# Antibody side chains against a polymerase nucleotidyl transferase domain-containing protein

The target was the polymerase nucleotidyl transferase domain-containing protein from Syntrophomonadaceae bacterium.

Target sequence: MAIEHVNTLSEKLLHRFDPVMVLLFGSYAKGNNHMDSGVDLCLVVEAETPEIRQQLEYEIEHFLYSEEDILPVDVIVYSKQEWSENIGDPASFATHILKDGVVLYERQ

Starting antibody Fv, numbered sequentially along each chain: VH: QVQLQQPGTELVKPGASVKLSCKASGYDFTLGQMHWVKQRPGQGLEWIGHIGTGSDKTNYNEKFKRMATLTVDKSSSTAYMQLSSLTSEDSAVYYCARTLELTISGMSYWGQGTSVTVSS VL: EIQMTQTTSSLSASLGDRVTISCRASQDIGDFLNWYQQKPDGTVKLLIYYASKLASGVPSRFSGSGSGTDYSLTISNLEQEDIATYFCQQMDTIPLTFGGGTKLEIK

Co-folded model of the target and the binder:
């Protein structure tokens, strides 16, 4: 049920925002989620400037808030450039997302 | 095709400096990090440092921090490493290598290396 | 700094063999372990990242395993093109460090 909802949400995100990548992380990705646990999603998006990334992040958060019927959803958004540099740093949050998370979608 | 082009050979006198180039092609140069790696004959690989090619952020191995300087020129898609105050112990092959893919945390692409010889 | 140890410096094996190369870290590196292949001409290629994940375009006869401080690279069904030196590398802590290498020869 929760995994089916996550996959449905991912498909809506693909249609609406055309992200480069969508990842599931946190307790749902590790399989130790509780009934109260929120879904943690990470989106990597095309954004030429920080202002464009911030606007996309706002729009994605707004969309997810309106779709929160069953489970709470938290999101973190990176630009493609930000993500690519952060995953080279072992201390970064992006590296931990990539290591422990599940890639739900990656643009070819 | 992703390619990292490095000059084949550099001959340098003791005490001098050299600026090694790594010209990238076939991808968006501003993505990922460029790493530099030293290999002396009969020895393994040593990581010198890296530079985020979009952000210009650098990290150095403390062992090389006083002699190595990493820079990028985004307009020519070229990364540079300047090595200063060279001694014979700095004779080695120097590779550039980069992280690039969004799901792979490793140096996916390597140049052919530049052989630096320090001799009088 | 984290020391990476490959106690076997060279190996000889026959075509079609299964070979295992070991790598030990001086501390837990949380599966931030890569394997690289360096051909005799100096060409270097990433094989494995995060201890067990295959890099793009790497044949499935290569596999990685291990956790904590002990890691292995396994090559099954050895082919002539597998003549190379194999290096492990930790990406947990700066400075990034490599093992001393294991040279593989086909007899």
């Amino acid at each position: 049920m929760a995994i089916e909802h996550v996959n449905t949400l991912s498909e809506k995100l693909l249609h609406r925002f055309d992200p480069v990548m969508v990842l599931l992380f946190g307790s749902y990705a590790k399989g130790n989620n509780h009934m109260d646990s929120g879904v943690d999603l990470c989106l990597v998006v095309e954004a030429e400037t920080p202002e464009i990334r911030q606007q996309l992040e706002y729009e994605i958060e707004h969309f997810l808030y309106s779709e929160e019927d069953i489970l709470p959803v938290d999101v973190i958004v990176y630009s493609k450039q930000e993500w690519s540099e952060n995953i080279g740093d072992p201390a970064s949050f992006a590296t931990h997302i990539l290591k422990d998370g599940v890639v739900l979608y990656e643009r070819q | 095709q992703v390619q990292l082009q490095q000059p084949g050979t550099e001959l340098v006198k003791p005490g001098a400096s050299v600026k090694l180039s790594c010209k990238a092609s076939g991808y968006d140069f501003t993505l990922g990090q460029m790493h530099w790696v030293k290999q002396r004959p009969g020895q393994g690989l040593e990581w010198i440092g890296h530079i985020g090619t979009g952000s210009d952020k650098t990290n150095y191995n403390e062992k090389f921090k006083r002699m190595a300087t990493l820079t990028v020129d985004k307009s020519s898609s070229t990364a540079y490493m300047q090595l200063s105050s060279l001694t014979s112990e700095d004779s080695a092959v120097y590779y550039c290598a980069r992280t690039l893919e969004l799901t792979i945390s490793g140096m996916s692409y390597w140049g052919q290396g530049t052989s630096v010889t320090v001799s009088s | 700094e984290i020391q990476m140890t490959q106690t076997t410096s060279s190996l000889s094996a026959s075509l079609g063999d299964r070979v295992t190369i070991s790598c030990r870290a001086s501390q837990d590196i949380g599966d931030f372990l890569n394997w690289y292949q360096q051909k005799p001409d100096g060409t270097v290629k990433l094989l494995i990242y995060y201890a067990s994940k295959l890099a793009s375009g790497v044949p499935s006869r290569f596999s990685g395993s291990g956790s904590g401080t002990d890691y292995s690279l396994t090559i099954s069904n050895l082919e002539q093109e597998d003549i190379a030196t194999y290096f492990c590398q930790q990406m947990d802590t700066i400075p990034l460090t490599f093992g001393g290498g294991t040279k593989l020869e086909i007899k």

All structures and changes in binding described here came from prediction, not measurement.

## CDR-L3 beside the target's Pro90 loop

The first step mutated light-chain aspartate 92 to valine, and the variant greatly underperformed the starting design in silico. Asp92 had only grazed target Pro90, and the variant could not be placed reliably on the target. So slight a contact did not explain so large a loss. The start remained the working design.

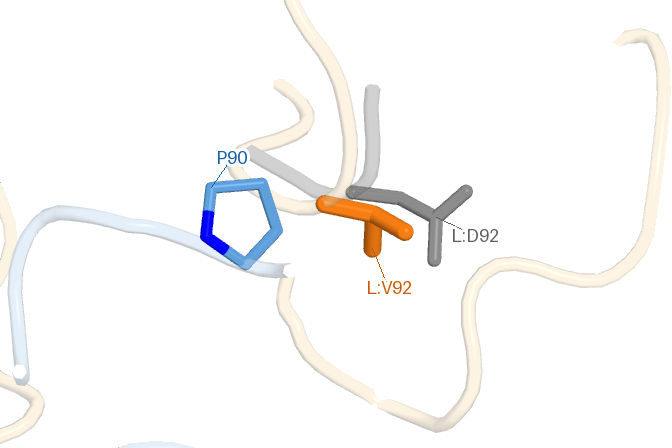
Light-chain aspartate 92 to valine is overlaid on the earlier pose near target Pro90, with the old side chain gray, the new one orange and the target blue. Throughout, dashed lines are the polar contacts of just the one model drawn; the text counts only contacts that most of the models share.

## The heavy-chain loops along the target's Lys80 to Glu85 helix

Mutating heavy-chain leucine 31 to serine gave a far poorer predicted binder. Leu31 had rested against target Lys80, Gln81 and Ser84, and no dependable complex emerged without it. Lysine and glutamine have hydrocarbon stems that a leucine can cover, and serine was probably too short and polar to do the same.

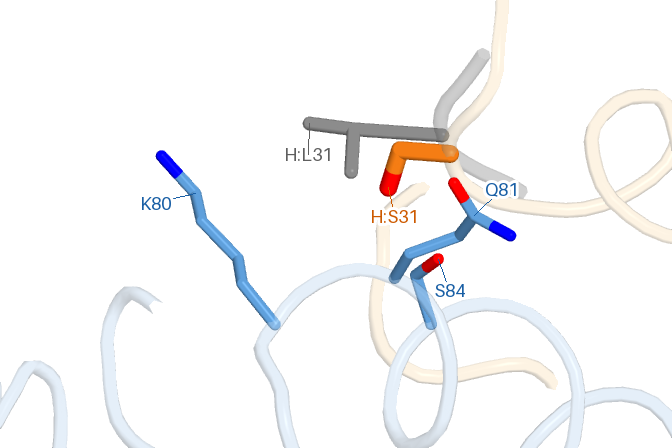
Heavy-chain leucine 31 to serine is overlaid on the earlier pose beside target Lys80, Gln81 and Ser84.

The next step combined three heavy-chain mutations: leucine 31 to serine, serine 55 to lysine and lysine 57 to asparagine. The modelled interaction became much weaker, and its geometry uncertain. Besides removing the leucine, this replaced Ser55, which had hydrogen-bonded to target Glu85 through both backbone and side chain. Lys57 had made no consistent contact. Since Ser31 alone was already very costly, the other two mutations could not be judged.

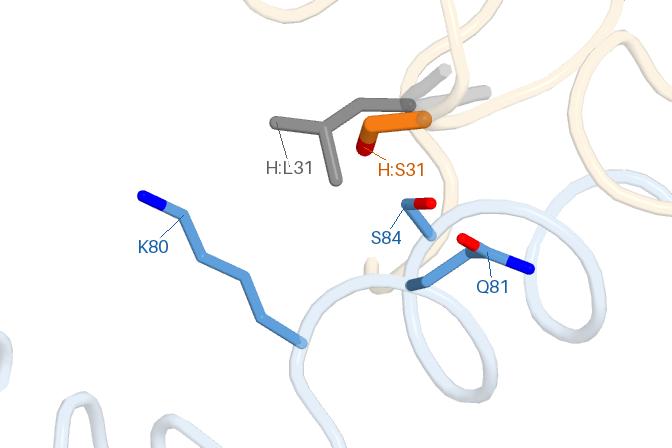
Heavy-chain leucine 31 to serine, from the triple variant, is overlaid on the earlier pose with target Lys80, Gln81 and Ser84.

With heavy-chain leucine 102 mutated to valine, the design underperformed badly in silico. In CDR-H3, Leu102 had nestled among target Met21, Lys80, Trp83 and Ser84, its backbone hydrogen-bonded to Trp83. The variant had no trustworthy placement. Valine is also hydrophobic, but it is shorter and branches nearer the backbone, so it may have left this site unfilled.

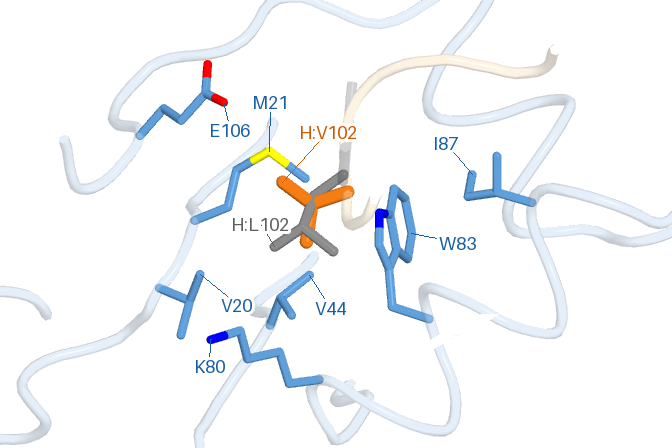
Heavy-chain leucine 102 to valine is shown among target residues including Met21, Lys80, Trp83 and Ile87.

Changing heavy-chain leucine 102 to tryptophan also made a much poorer predicted binder, with no clear binding arrangement. The rigid indole was probably too large for the space by target Met21 and Trp83. Together, the two substitutions suggested that this site selected for shape as well as hydrophobicity.

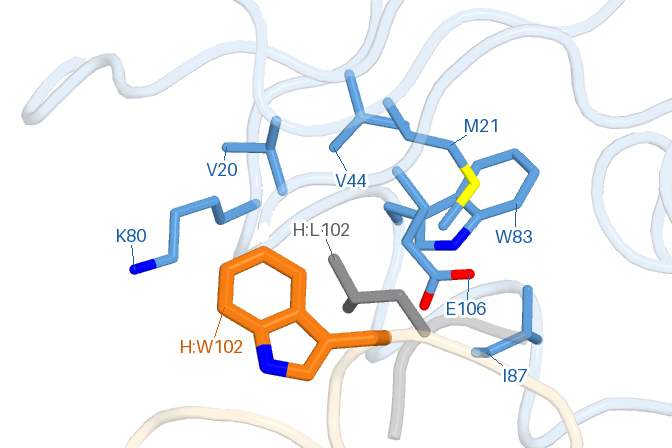
Heavy-chain leucine 102 to tryptophan is shown among target residues including Met21, Lys80, Trp83 and Ile87.

Heavy-chain glycine 32 to threonine sharply weakened the modelled interaction. The backbone of Gly32 had hydrogen-bonded to target Ser84, whereas the variant's contacts could not be established. Lacking a side chain, glycine lets a loop approach a helix closely, and a branched residue may have crowded that approach.

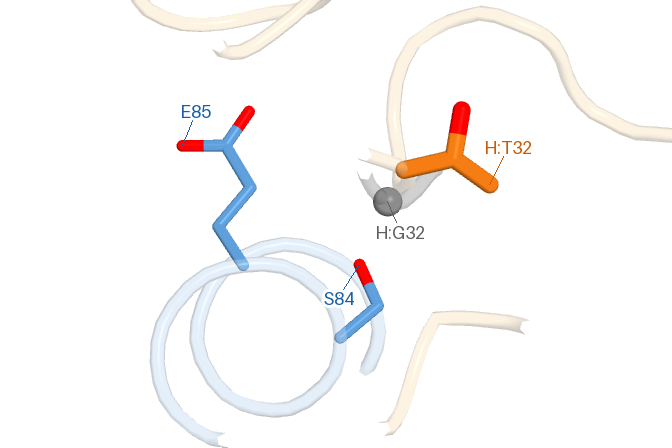
Heavy-chain glycine 32 to threonine is overlaid on the earlier pose near target Ser84 and Glu85.

When heavy-chain leucine 31 was mutated to tryptophan, predicted binding fell steeply. No reliable structure showed whether the ring could reproduce leucine's packing against target Lys80, Gln81 and Ser84. With both a smaller and a larger residue disfavored, a medium aliphatic side chain seemed the best fit.

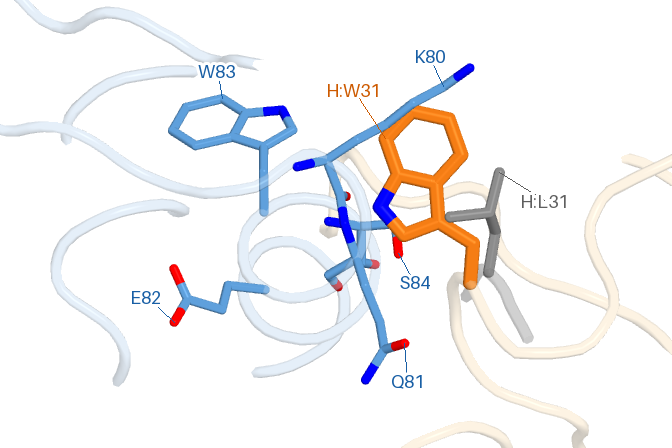
Heavy-chain leucine 31 to tryptophan is overlaid on the earlier pose along target Lys80 through Ser84.

## CDR-L1 at target Lys99

Light-chain glycine 30 to aspartate outperformed the working design in silico and was carried forward. Gly30 had reached target Lys99 only through a backbone hydrogen bond. Asp30 kept that bond and added a salt bridge to the same lysine. Pairing a carboxylate with the positive amine, at no cost to the existing bond, was the likely source of the gain.

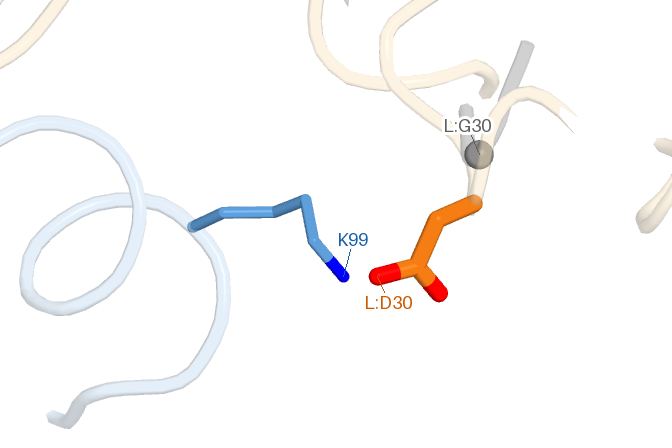
Light-chain glycine 30 to aspartate is shown beside target Lys99.

Mutating light-chain aspartate 30 to lysine produced a far poorer predicted binder, whose position on the target was unresolved. The mutation removed the acidic half of the salt bridge and presumably set a positive charge next to target Lys99, turning attraction into repulsion. Asp30 stayed.

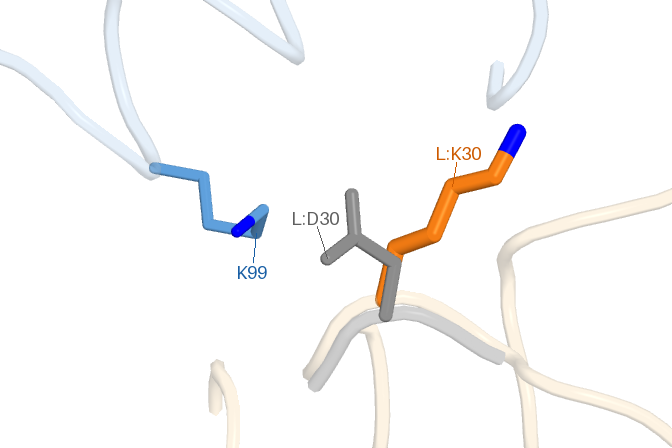
Light-chain aspartate 30 to lysine is overlaid on the earlier pose beside target Lys99.

## Around target Glu85, Ile87 and Lys99

The modelled interaction got much weaker on mutating heavy-chain glycine 52 to leucine. Gly52, in CDR-H2, had only brushed target Glu85, and the variant gave no convincing complex, so direct contacts offered little explanation. Possibly the added bulk disturbed the loop that presented heavy-chain Ser55 to that glutamate.

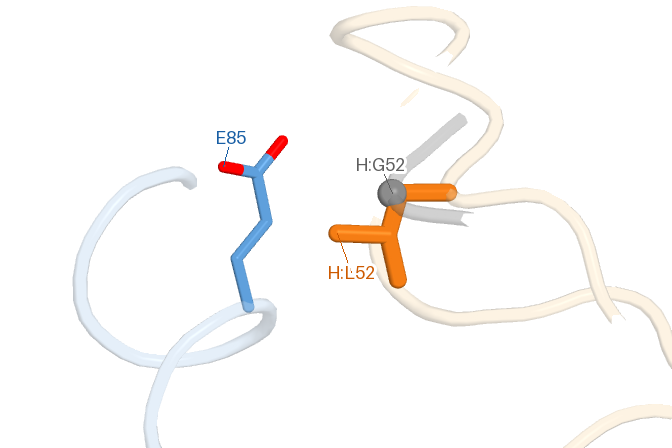
Heavy-chain glycine 52 to leucine is shown near target Glu85.

Heavy-chain serine 105 to proline made a better predicted binder and joined the working design. Ser105 had hydrogen-bonded to the backbone of target Ile87 in the starting complex, but by this step it made only marginal contact. Pro105 lightly touched target Ile87 and Leu98. These contacts hardly explained the gain, though proline's nonpolar, restrictive ring may have steadied CDR-H3 in a suitable shape.

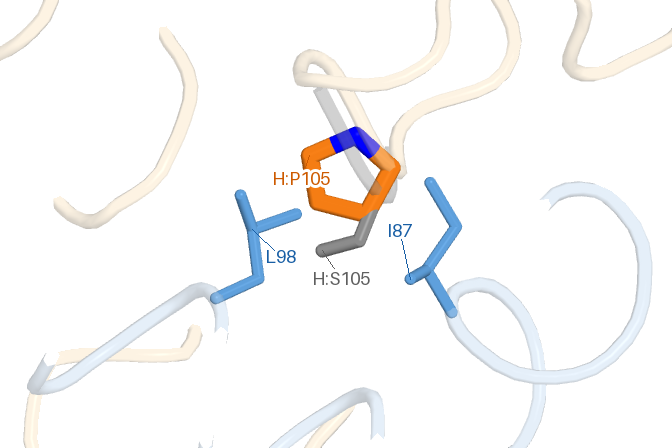
Heavy-chain serine 105 to proline is shown with target Ile87 and Leu98.

The step from light-chain aspartate 30 to tyrosine underperformed in silico and was not kept. Tyr30 preserved the backbone hydrogen bond to target Lys99 but lost the salt bridge. The series was consistent with a charge effect: aspartate ranked above neutral glycine and tyrosine, while lysine brought a large loss.

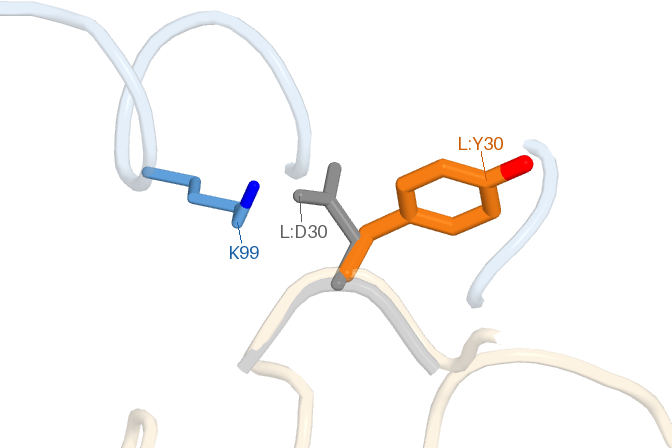
Light-chain aspartate 30 to tyrosine is shown beside target Lys99.

## CDR-H1 and its neighbors over target Gln81 to Pro90

Heavy-chain glycine 32 to histidine, heavy-chain threonine 99 to glutamine and light-chain aspartate 92 to leucine together gave a far poorer predicted binder. Gly32 had supplied a backbone hydrogen bond to target Ser84, while Thr99 and Asp92 had just skimmed target Ser84 and Pro90, respectively. The new contacts could not be assigned reliably. Both Gly32 and Asp92 had been sensitive to other substitutions, but this step could not apportion the loss.

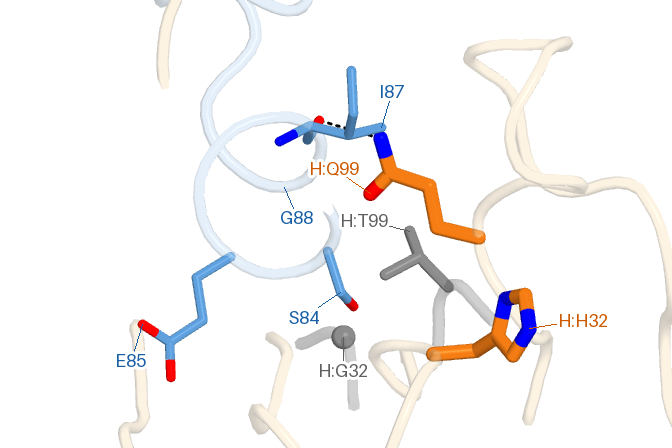
Heavy-chain glycine 32 to histidine and threonine 99 to glutamine are shown with target Ser84, Glu85, Ile87 and Gly88.

Mutating heavy-chain glutamine 33 to leucine strengthened the modelled interaction, and this variant became the working design. Gln33 had hydrogen-bonded to the backbone of target Glu85 and lain against Gly88. Leu33 gave up the bond and packed against both residues. A glycine leaves a helix surface open to close packing, and covering it with a nonpolar group may have been worth more than a hydrogen bond that had to compete with water.

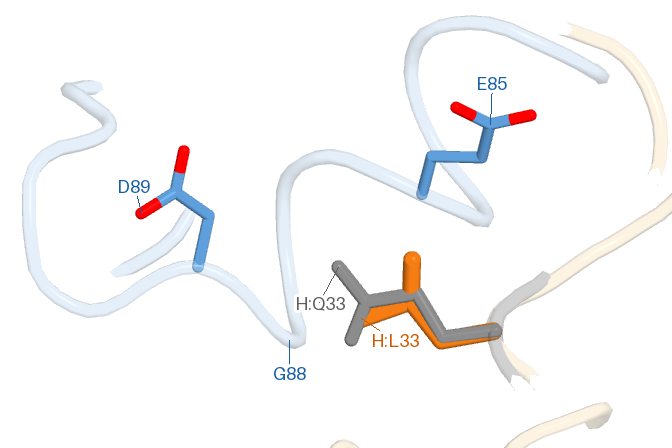
Heavy-chain glutamine 33 to leucine is shown with target Glu85, Gly88 and Asp89.

Heavy-chain glycine 32 to tryptophan underperformed by a wide margin in silico. Trp32 retained the backbone hydrogen bond to target Ser84 and even packed against that residue, but heavy-chain Leu102 lost its packing with target Lys80 and Ser84. The new contact apparently came at the expense of more valuable ones. Every variant that put a side chain at this position fared much worse, suggesting a shortage of room.

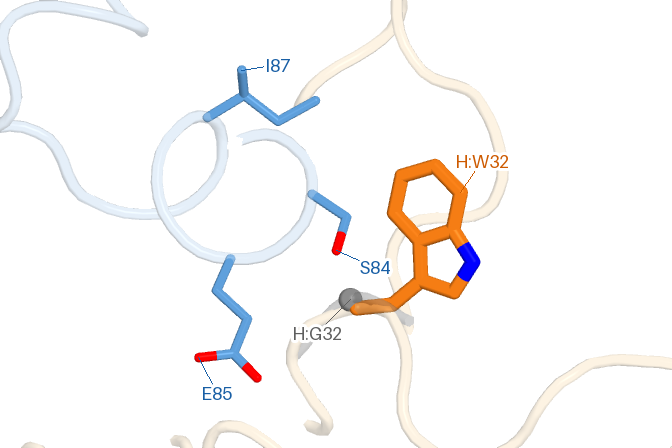
Heavy-chain glycine 32 to tryptophan is shown with target Ser84, Glu85 and Ile87.

Predicted binding was essentially unchanged by heavy-chain threonine 30 to lysine, so Thr30 remained. Both residues made only glancing contact with target Gln81 and Glu85. The lysine formed no salt bridge with the glutamate, a reminder that nearby opposite charges do not necessarily pair.

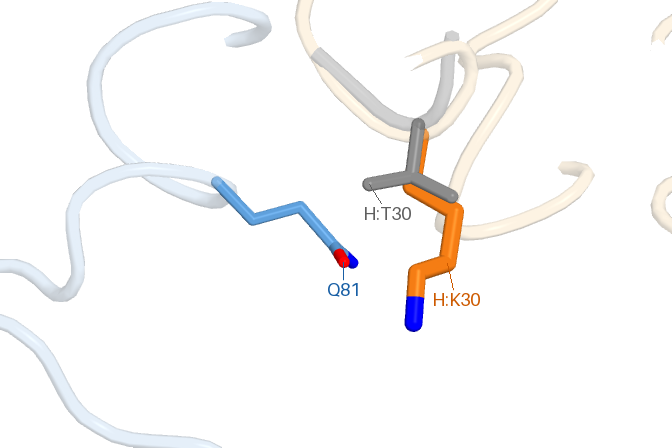
Heavy-chain threonine 30 to lysine is shown near target Gln81.

## CDR-H3 and the light-chain loops from target Asp89 to Glu106

Heavy-chain threonine 103 to serine performed about as well as the working design in silico and was not adopted. Thr103 had packed against target Met21 and Leu98, whereas Ser103 hydrogen-bonded to target Glu106. Losing the methyl group seemed to exchange nonpolar contact for a polar one of similar value.

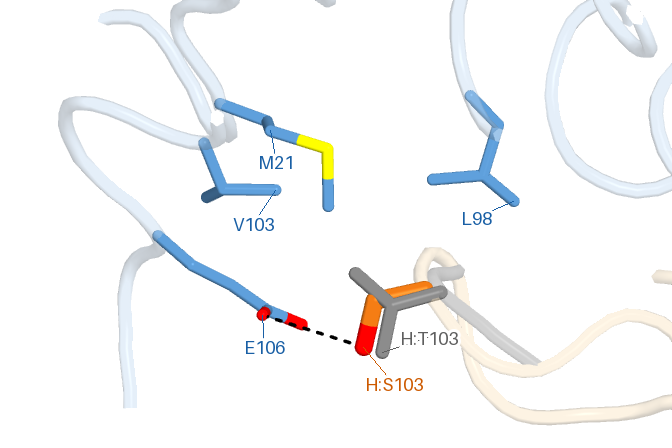
Heavy-chain threonine 103 to serine is shown with target Met21, Leu98, Val103 and Glu106.

Three light-chain mutations came together: phenylalanine 32 to serine, lysine 53 to arginine and isoleucine 94 to tyrosine. The result was a better predicted binder, and all three were kept. Phe32 had lain against target Thr95, His96 and Lys99, while Ser32 hydrogen-bonded to Lys99. In CDR-L2, Lys53 had lacked a stable contact, but Arg53 hydrogen-bonded to the backbone of that same target lysine. In CDR-L3, Tyr94 maintained isoleucine's packing against target Pro90 and added both packing and a hydrogen bond with target Asp89. The new polar contacts plausibly outweighed the lost phenyl ring, although no single mutation could be credited.

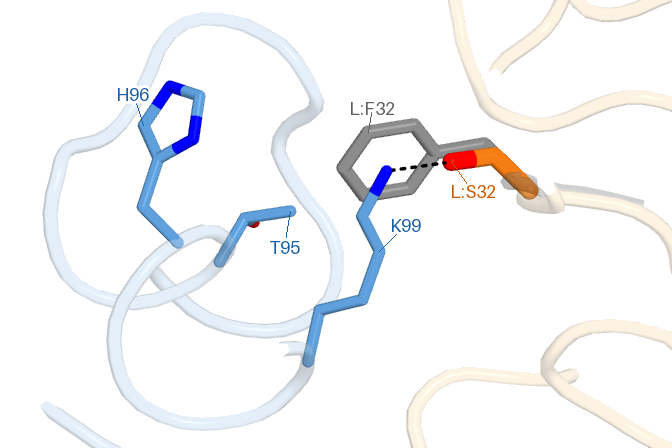
Light-chain phenylalanine 32 to serine is shown with target Thr95, His96 and Lys99.

## The interface as a whole

That variant was the best overall, a far better predicted binder than the start, with a confidently modelled interface. It carried heavy-chain Leu33 and Pro105 and light-chain Asp30, Ser32, Arg53 and Tyr94.

Final sequence: VH: QVQLQQPGTELVKPGASVKLSCKASGYDFTLGLMHWVKQRPGQGLEWIGHIGTGSDKTNYNEKFKRMATLTVDKSSSTAYMQLSSLTSEDSAVYYCARTLELTIPGMSYWGQGTSVTVSS VL: EIQMTQTTSSLSASLGDRVTISCRASQDIDDSLNWYQQKPDGTVKLLIYYASRLASGVPSRFSGSGSGTDYSLTISNLEQEDIATYFCQQMDTYPLTFGGGTKLEIK

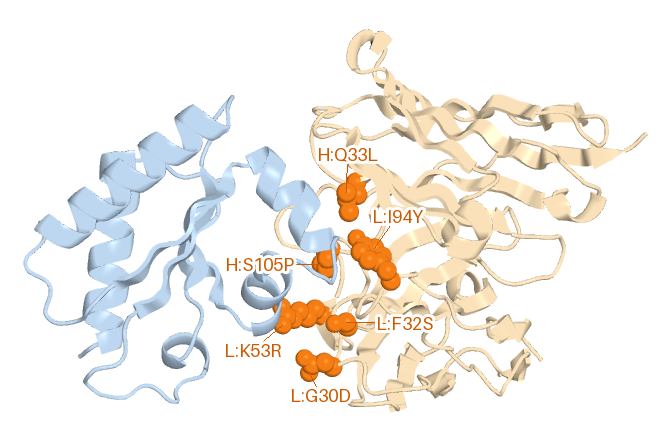
The whole final complex shows the target in pale blue, the antibody in pale orange and the side chains that differ from the start as orange spheres.

On the heavy chain, the predictions favored closely fitted aliphatic side chains along the target's helical Lys80 to Gly88 stretch: Leu31 against Lys80 and Gln81, Leu33 over Glu85 and Gly88, and Leu102 beside Met21 and Trp83. Heavy-chain Gly32 hydrogen-bonded to target Ser84, and heavy-chain Gly54 and Ser55 did so to target Glu85. Proline was preferred to serine at heavy-chain position 105, while position 103 accepted threonine or serine and position 30 threonine or lysine.

On the light chain, the predictions favored an acidic residue at position 30 facing target Lys99. They also favored, as a set, the hydrogen-bonding Ser32 and Arg53 around that lysine and Tyr94 against target Asp89 and Pro90. Light-chain Tyr50 packed against target Leu98 and Lys99, and light-chain Met91 against target Gly88, though neither was varied.

The changes to avoid, according to the predictions, were added bulk at heavy-chain Gly32 or Gly52, smaller or much larger replacements for heavy-chain Leu31 and Leu102, a positive charge at light-chain position 30 and, for reasons the contacts left unclear, a hydrophobic replacement for light-chain Asp92.